Researcher: How does a binder grip a surface where charged, water-loving loops lie beside exposed hydrophobic side chains? That is the problem posed by this histidine phosphatase family protein from Aurantibacter, and our starting point is an 87-residue minibinder.

Target: MKTLILIRHAKSSWKHDLPDHKRPLKKRGRTDAALMAKHLKESDFLKPDKIVISDAERAKQTSEIFIKHLDWSSVNTYLNNDLYDFSGELAFNVITSTPNDINTLVIFGHNPTFTLLASQLGSKFIDNIPTSGLVQIQFEQDNWSKVKKGLTIRTLYPKSLK

Starting binder: ERVDDEEFDEEEREELKDEVEDAFDEIEELVFRIYVLLIFRIYKSNDDPDDDDDDEDVEPKAQRIRKLFYGFYQGFKKIFKELLNFI

Backbone model:
Amino acid sequence: MKTLILIRHAKSSWKHDLPDHKRPLKKRGRTDAALMAKHLKESDFLKPDKIVISDAERAKQTSEIFIKHLDWSSVNTYLNNDLYDFSGELAFNVITSTPNDINTLVIFGHNPTFTLLASQLGSKFIDNIPTSGLVQIQFEQDNWSKVKKGLTIRTLYPKSLK
Amino acid sequence: ERVDDEEFDEEEREELKDEVEDAFDEIEELVFRIYVLLIFRIYKSNDDPDDDDDDEDVEPKAQRIRKLFYGFYQGFKKIFKELLNFI
């Protein structure tokens, strides 16, 4: 049984004349990410075996907020440019190449890719994952290379916590 | 005319940039939804259980849409950043 957790990066700034890859979070984005993480901490949300993060600045900053509030600092964490992916193919390969001793995987990344993955791999059609949004999918397969149509266990969005 | 230069202080200019960013984020979300719906239409029509020919053209069509979307989206982000810097 494998569990995938998709987290879209938080709301980000277009200011400061930076390349897209370097755009940081804005204040509201940091607030929403903290709200999400604190809520998950209060509910004793499961601790992952591995975290993989898009190397875009906004995904890194989002992951830092989640890791801090959920006490995930001991979890093996990796940056991977393949999650800086706006069409879907590279991110899917990150999921399916995950070692089989990993049972719970958290990935931080981008739309539209994460919305596509959530709808293609889960049991519910999702037309949008908002910034800081989380989708949790459980697969019956024991091998990440064989995962397909799983069960969408949870969708959690900042707007539902306000 | 004078109003434009003397009455836009730094705080008001930052508020305008925030409003423009929010509008762009709304446009960006709509662009993402269009892309998601197009990709799902291609794969949904391929899931018809009575259609024996459904796998032949699906991946080439999806790849063309992904490539067009990627190019469009990269250009769109660049233009928006330039417009915001104008302010």

Modeller: Every structure and outcome here is a computed prediction, with nothing measured in an assay. Each candidate carries mutations in the binder and is compared with the baseline, the best design so far.

Researcher: Should Glu29→Phe with Lys81→Gln be avoided?

Modeller: Yes, predicted binding drops sharply. Phe29, in the binder's first helix, trades a salt bridge with target Arg8 for packing against target Asn128. Gln81, in the second helix, leaves target Asp17 and Leu18 for Trp14. Either lost pairing could matter.

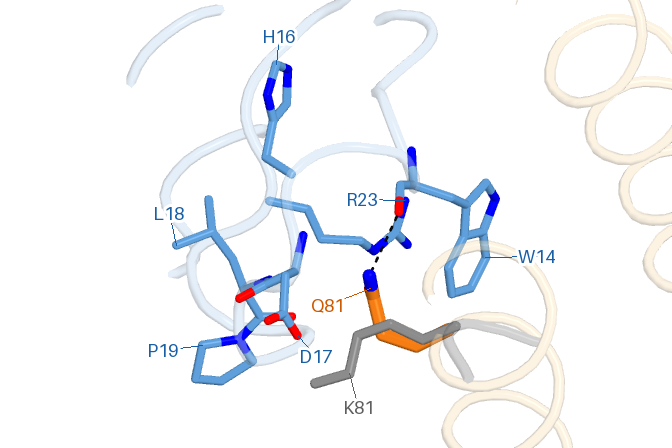
Lys81→Gln near target Trp14, Asp17 and Leu18, with the old side chain gray, the new one orange and target residues blue. Throughout, dashed lines are the polar contacts of just the one model drawn; the text goes by what most predictions agree on, which may be fewer bonds.

Researcher: Does Glu29→His with Phe32→Leu enhance affinity?

Modeller: No, predicted affinity is greatly diminished, and no reliable binding pose emerges. Histidine cannot supply the negative charge that faces target Arg8, and leucine replaces the ring lying against target Asn111 and Pro112.

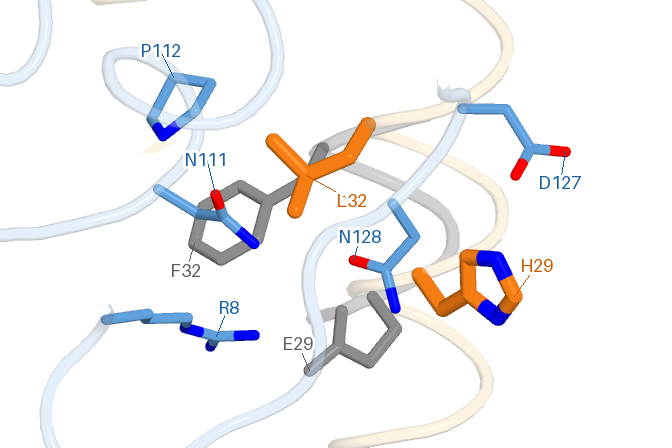
Phe32→Leu and Glu29→His near target Arg8, Asn111 and Pro112.

Researcher: What is the net effect of Glu28→Met, Gln63→Met and Lys81→Arg?

Modeller: A large predicted loss. Glu28 and Gln63 only graze the target, and neither methionine finds a lasting contact. Arg81 keeps the hydrogen bond to target Leu18's backbone but shifts from Asp17 to Trp14. These modest changes don't readily explain the drop.

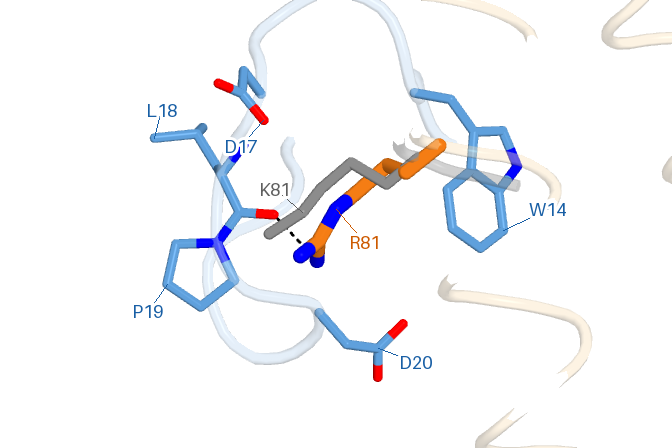
Lys81→Arg near target Trp14, Asp17 and Leu18.

Researcher: Is Glu28→Asp with Phe69→Gln an improvement or a regression?

Modeller: A severe predicted regression, with no dependable pose. Position 28 is peripheral, so I suspect the polar glutamine, which replaces a ring resting on target Pro112.

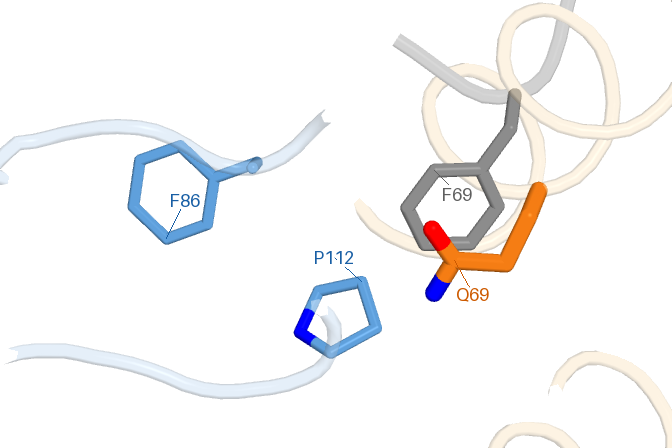
Phe69→Gln near target Phe86 and Pro112.

Researcher: Should we avoid combining Glu28→Met, Phe32→Val and Phe69→Trp?

Modeller: Yes, modelled binding falls steeply. Met28 and Trp69 make no stable target contact, and the small Val32 keeps target Pro112 but loses Asn111. The bridge from binder Glu29 to target Arg8 also disappears, so the disturbance seems to spread.

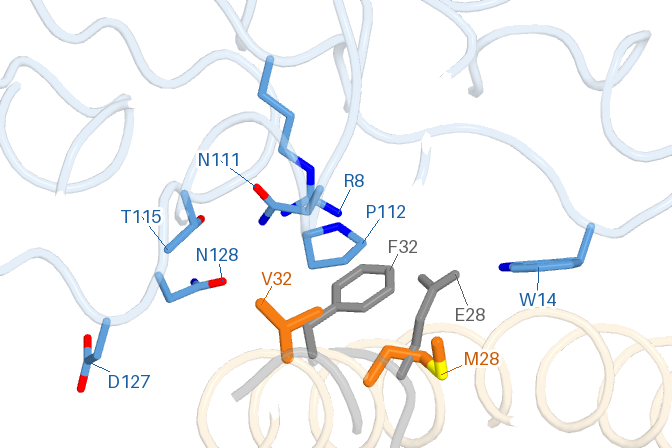
Phe32→Val and Glu28→Met near target Trp14, Asn111 and Pro112.

Researcher: Is affinity enhanced by Val36→Tyr with Leu84→Trp?

Modeller: No, it is predicted to be much weaker. Tyr36 keeps valine's packing on target Thr115 and Leu116, adding Pro112 and a hydrogen bond to Thr115. Trp84 touches target Trp14 and Lys15 as leucine does. The contacts don't explain the loss, though crowding might.

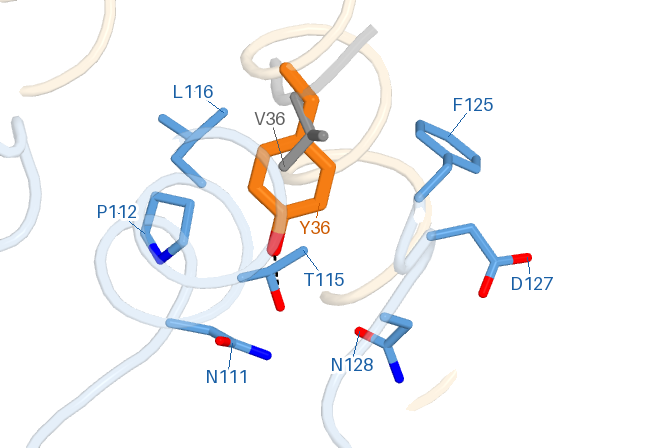
Val36→Tyr near target Pro112, Thr115 and Leu116.

Researcher: What do Arg33→Gln and Tyr73→Trp do overall?

Modeller: They give a net loss in predicted binding. Neutral Gln33 gives up the salt bridge to target Asp127 and settles against Asn128, while the bulkier Trp73 loses tyrosine's contact with target Phe86.

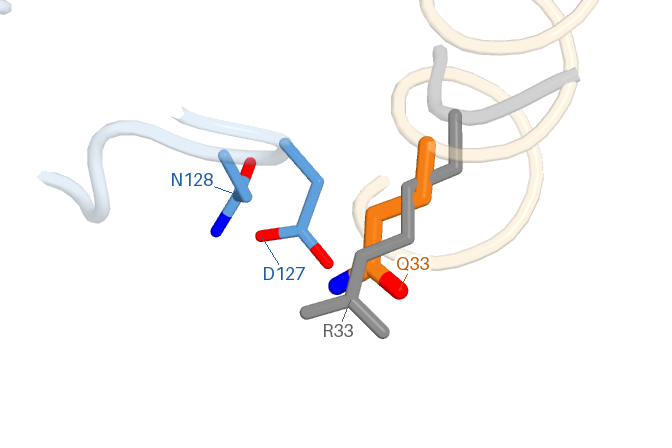
Arg33→Gln near target Asp127 and Asn128.

Researcher: Is Phe32→Leu with Phe40→Leu a step forward or back?

Modeller: Neither; it is predicted to perform on par, so the baseline stays. Leu32 still covers target Asn111 and Pro112. Leu40 keeps target Ser119, Gln120 and Phe125 and adds Leu116. Aromatic rings appear dispensable at both positions, which casts suspicion on His29 in the earlier pairing with Leu32.

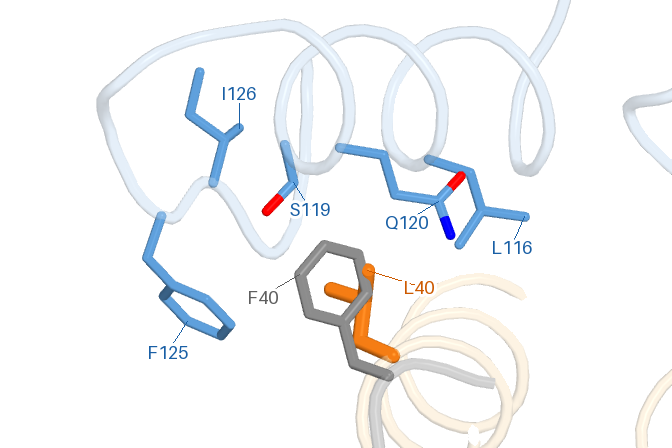
Phe40→Leu near target Leu116, Ser119, Gln120 and Phe125.

Researcher: Should Gln63→Tyr with Tyr73→Val be avoided?

Modeller: Yes, predicted binding drops. Tyr63 loses glutamine's faint touch on target Glu89, and Val73 seems too short to reach target Phe86. Binder Lys77 also ends up near target Arg23 and Arg58, where like charges may repel.

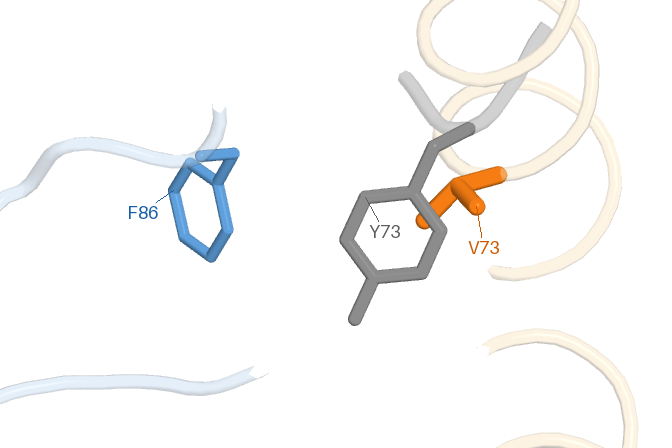
Tyr73→Val near target Phe86.

Researcher: Does Arg33→Lys with Phe80→Val show enhanced affinity?

Modeller: Yes, predicted affinity is enhanced, and both mutations enter the baseline. Lys33 preserves the salt bridge to target Asp127. Val80 packs against target Trp14, which phenylalanine only brushes, although binder Leu84 loses target Lys15. The smaller side chain may seat better, but the two contributions can't be separated.

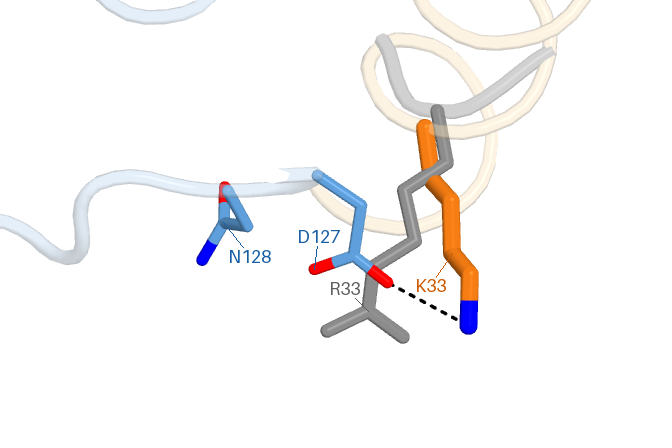
Arg33→Lys near target Asp127 and Asn128.

Researcher: What is the net effect of Glu21→Asp, Glu29→Gln and Val36→Phe?

Modeller: A large loss in computed binding. The shorter Asp21 keeps target Trp14 and Lys26 but loses Lys15. Uncharged Gln29 forfeits the bridge to target Arg8. Phe36 reaches more of the target, yet binder residues 33, 37 and 40 each lose packing, as though the ring props the helix away.

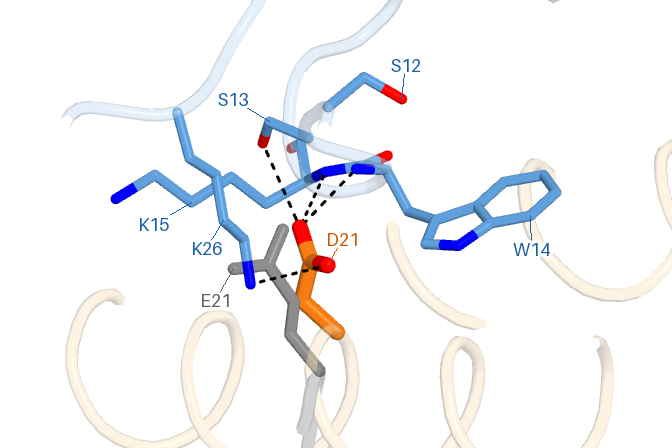
Glu21→Asp near target Trp14, Lys15 and Lys26.

Researcher: Are Asp22→Ser, Lys77→Glu and Leu84→Val an improvement or a regression?

Modeller: A major predicted regression, without a trustworthy pose. Ser22 removes an acid near target Lys11 and Lys26, and Val84 shortens a side chain touching target Trp14. Glu77 is my main suspect, since it reverses the charge paired with target Asp20.

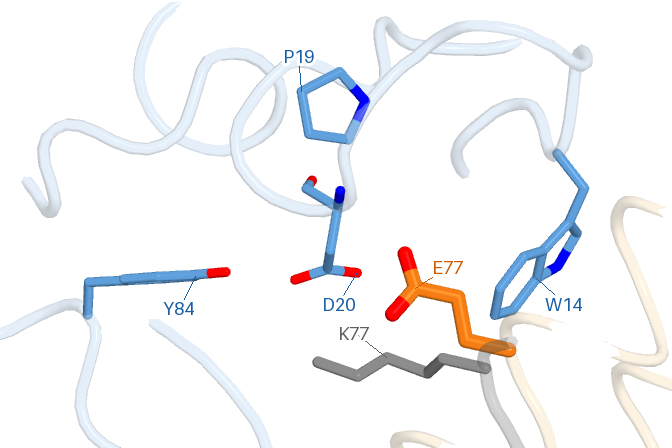
Lys77→Glu near target Trp14 and Asp20.

Researcher: Should we steer clear of Ala23→Asp with Phe32→Thr?

Modeller: Yes, expected binding falls heavily. Position 23 has no lasting target contact either way, though aspartate could destabilize the helix. Thr32 keeps target Pro112 and swaps Asn111 for Thr115. Target Arg8 switches from binder Glu29 to Glu28, and binder Asp25 loses its hydrogen bond to target Trp14, suggesting the helix shifts.

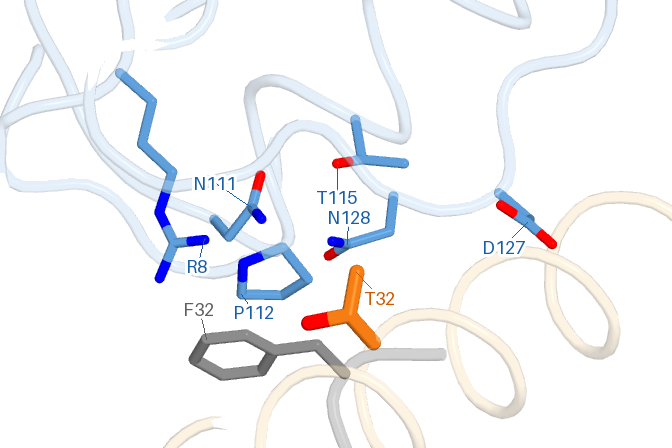
Phe32→Thr near target Asn111, Pro112 and Thr115.

Researcher: Do Glu29→Asp, Tyr73→His and Leu84→Met enhance affinity?

Modeller: Yes, predicted affinity rises, and all three join the baseline. Asp29 retains the bridge to target Arg8, and His73 keeps a ring against target Phe86. Met84 only skims target Trp14, where leucine packs. New salt bridges link binder Asp18 to target Lys26 and binder Asp22 to target Arg28. Better charge pairing may explain the gain, but no single mutation can be credited.

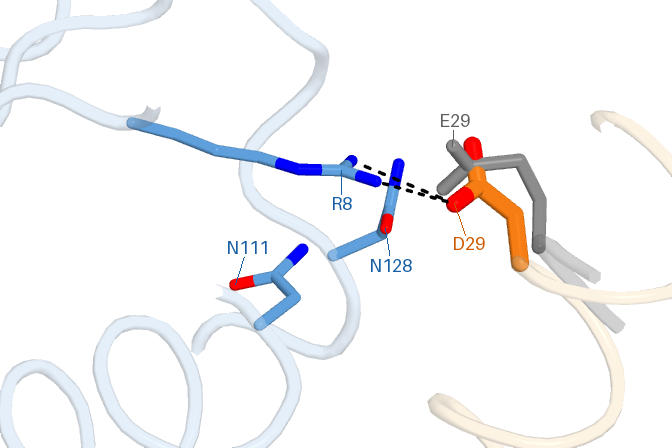
Glu29→Asp near target Arg8.

Researcher: What is the net result of Glu21→Ile with Phe69→Met?

Modeller: A large predicted loss, and the pose becomes uncertain. Isoleucine can reproduce neither glutamate's hydrogen bond to the backbone of target Trp14 nor its bridge to target Lys26. Met69 also removes the ring against target Pro112.

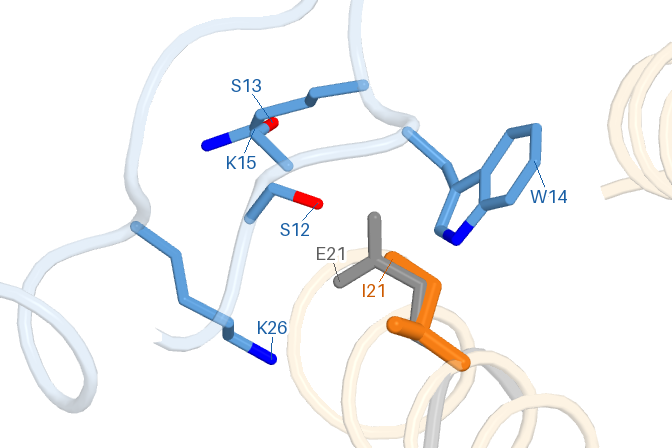
Glu21→Ile near target Trp14, Lys15 and Lys26.

Researcher: Is Phe24→Tyr with Lys77→Met an improvement or a regression?

Modeller: A predicted regression. Tyr24 gains only a glancing touch on target Trp14. Met77 packs against target Trp14 and Asp20 as lysine does but cannot form the salt bridge, so the missing charge is the likely cost.

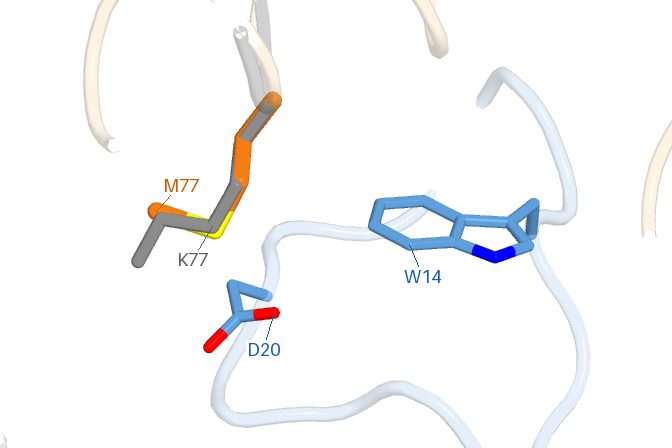
Lys77→Met near target Trp14 and Asp20.

Researcher: Should Asp22→Glu, Phe32→Thr and Tyr43→Arg be avoided together?

Modeller: Yes, modelled binding declines. Glu22 keeps the bridges to target Lys11 and Arg28, Thr32 adds target Thr115 to Asn111 and Pro112, and Arg43 turns a faint contact with target Gln120 into a hydrogen bond. The cost may lie elsewhere: binder Phe69 leaves target Pro112, and binder Asp25 and Lys81 lose hydrogen bonds to target Trp14 and Leu18.

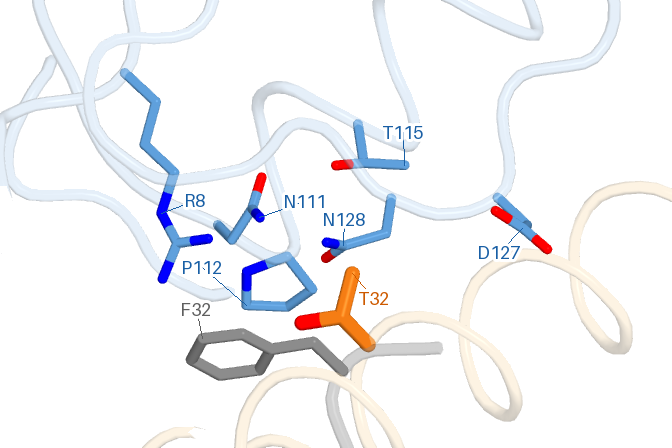
Phe32→Thr near target Asn111, Pro112 and Thr115.

Researcher: Which design comes out best?

Modeller: The one carrying Glu29→Asp, Arg33→Lys, Tyr73→His, Phe80→Val and Leu84→Met. It is predicted to bind better than the start, with a confidently modelled interface.

Final binder: ERVDDEEFDEEEREELKDEVEDAFDEIEDLVFKIYVLLIFRIYKSNDDPDDDDDDEDVEPKAQRIRKLFYGFHQGFKKIVKELMNFI

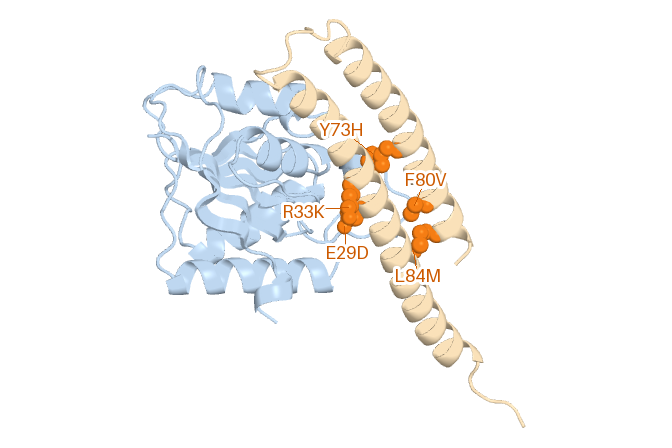
The final complex, with the target pale blue, the binder pale orange and side chains that differ from the start as orange spheres.

Researcher: So what does this target want from a binder?

Modeller: The predictions favor matched charges beside closely fitted hydrophobic packing, though every candidate combines mutations, so individual preferences are inferences. Acids at binder positions 14, 18, 21, 22, 25 and 29 meet target Arg8, Lys11, Lys15, Lys26 and Arg28, with glutamate favored at 21 and either acid serving at 29. Positive side chains at binder 33, 66, 77 and 81 pair with target Asp127, Glu89, Asp20 and Asp17, respectively.

For packing, the binder does best with phenylalanine or leucine at 32 and 40, a compact valine at 36 and phenylalanine at 69, together covering target Pro112, Thr115, Leu116 and Phe125. Histidine or tyrosine at 73 suits target Phe86, and valine at 80 fits against target Trp14.

The predictions disfavor removing the charge at 21, 29, 33 or 77, placing an aromatic ring at 36, shrinking 32 to valine or threonine, and putting tryptophan or valine at 73. Extra contacts at one position are a poor guide when others are lost nearby.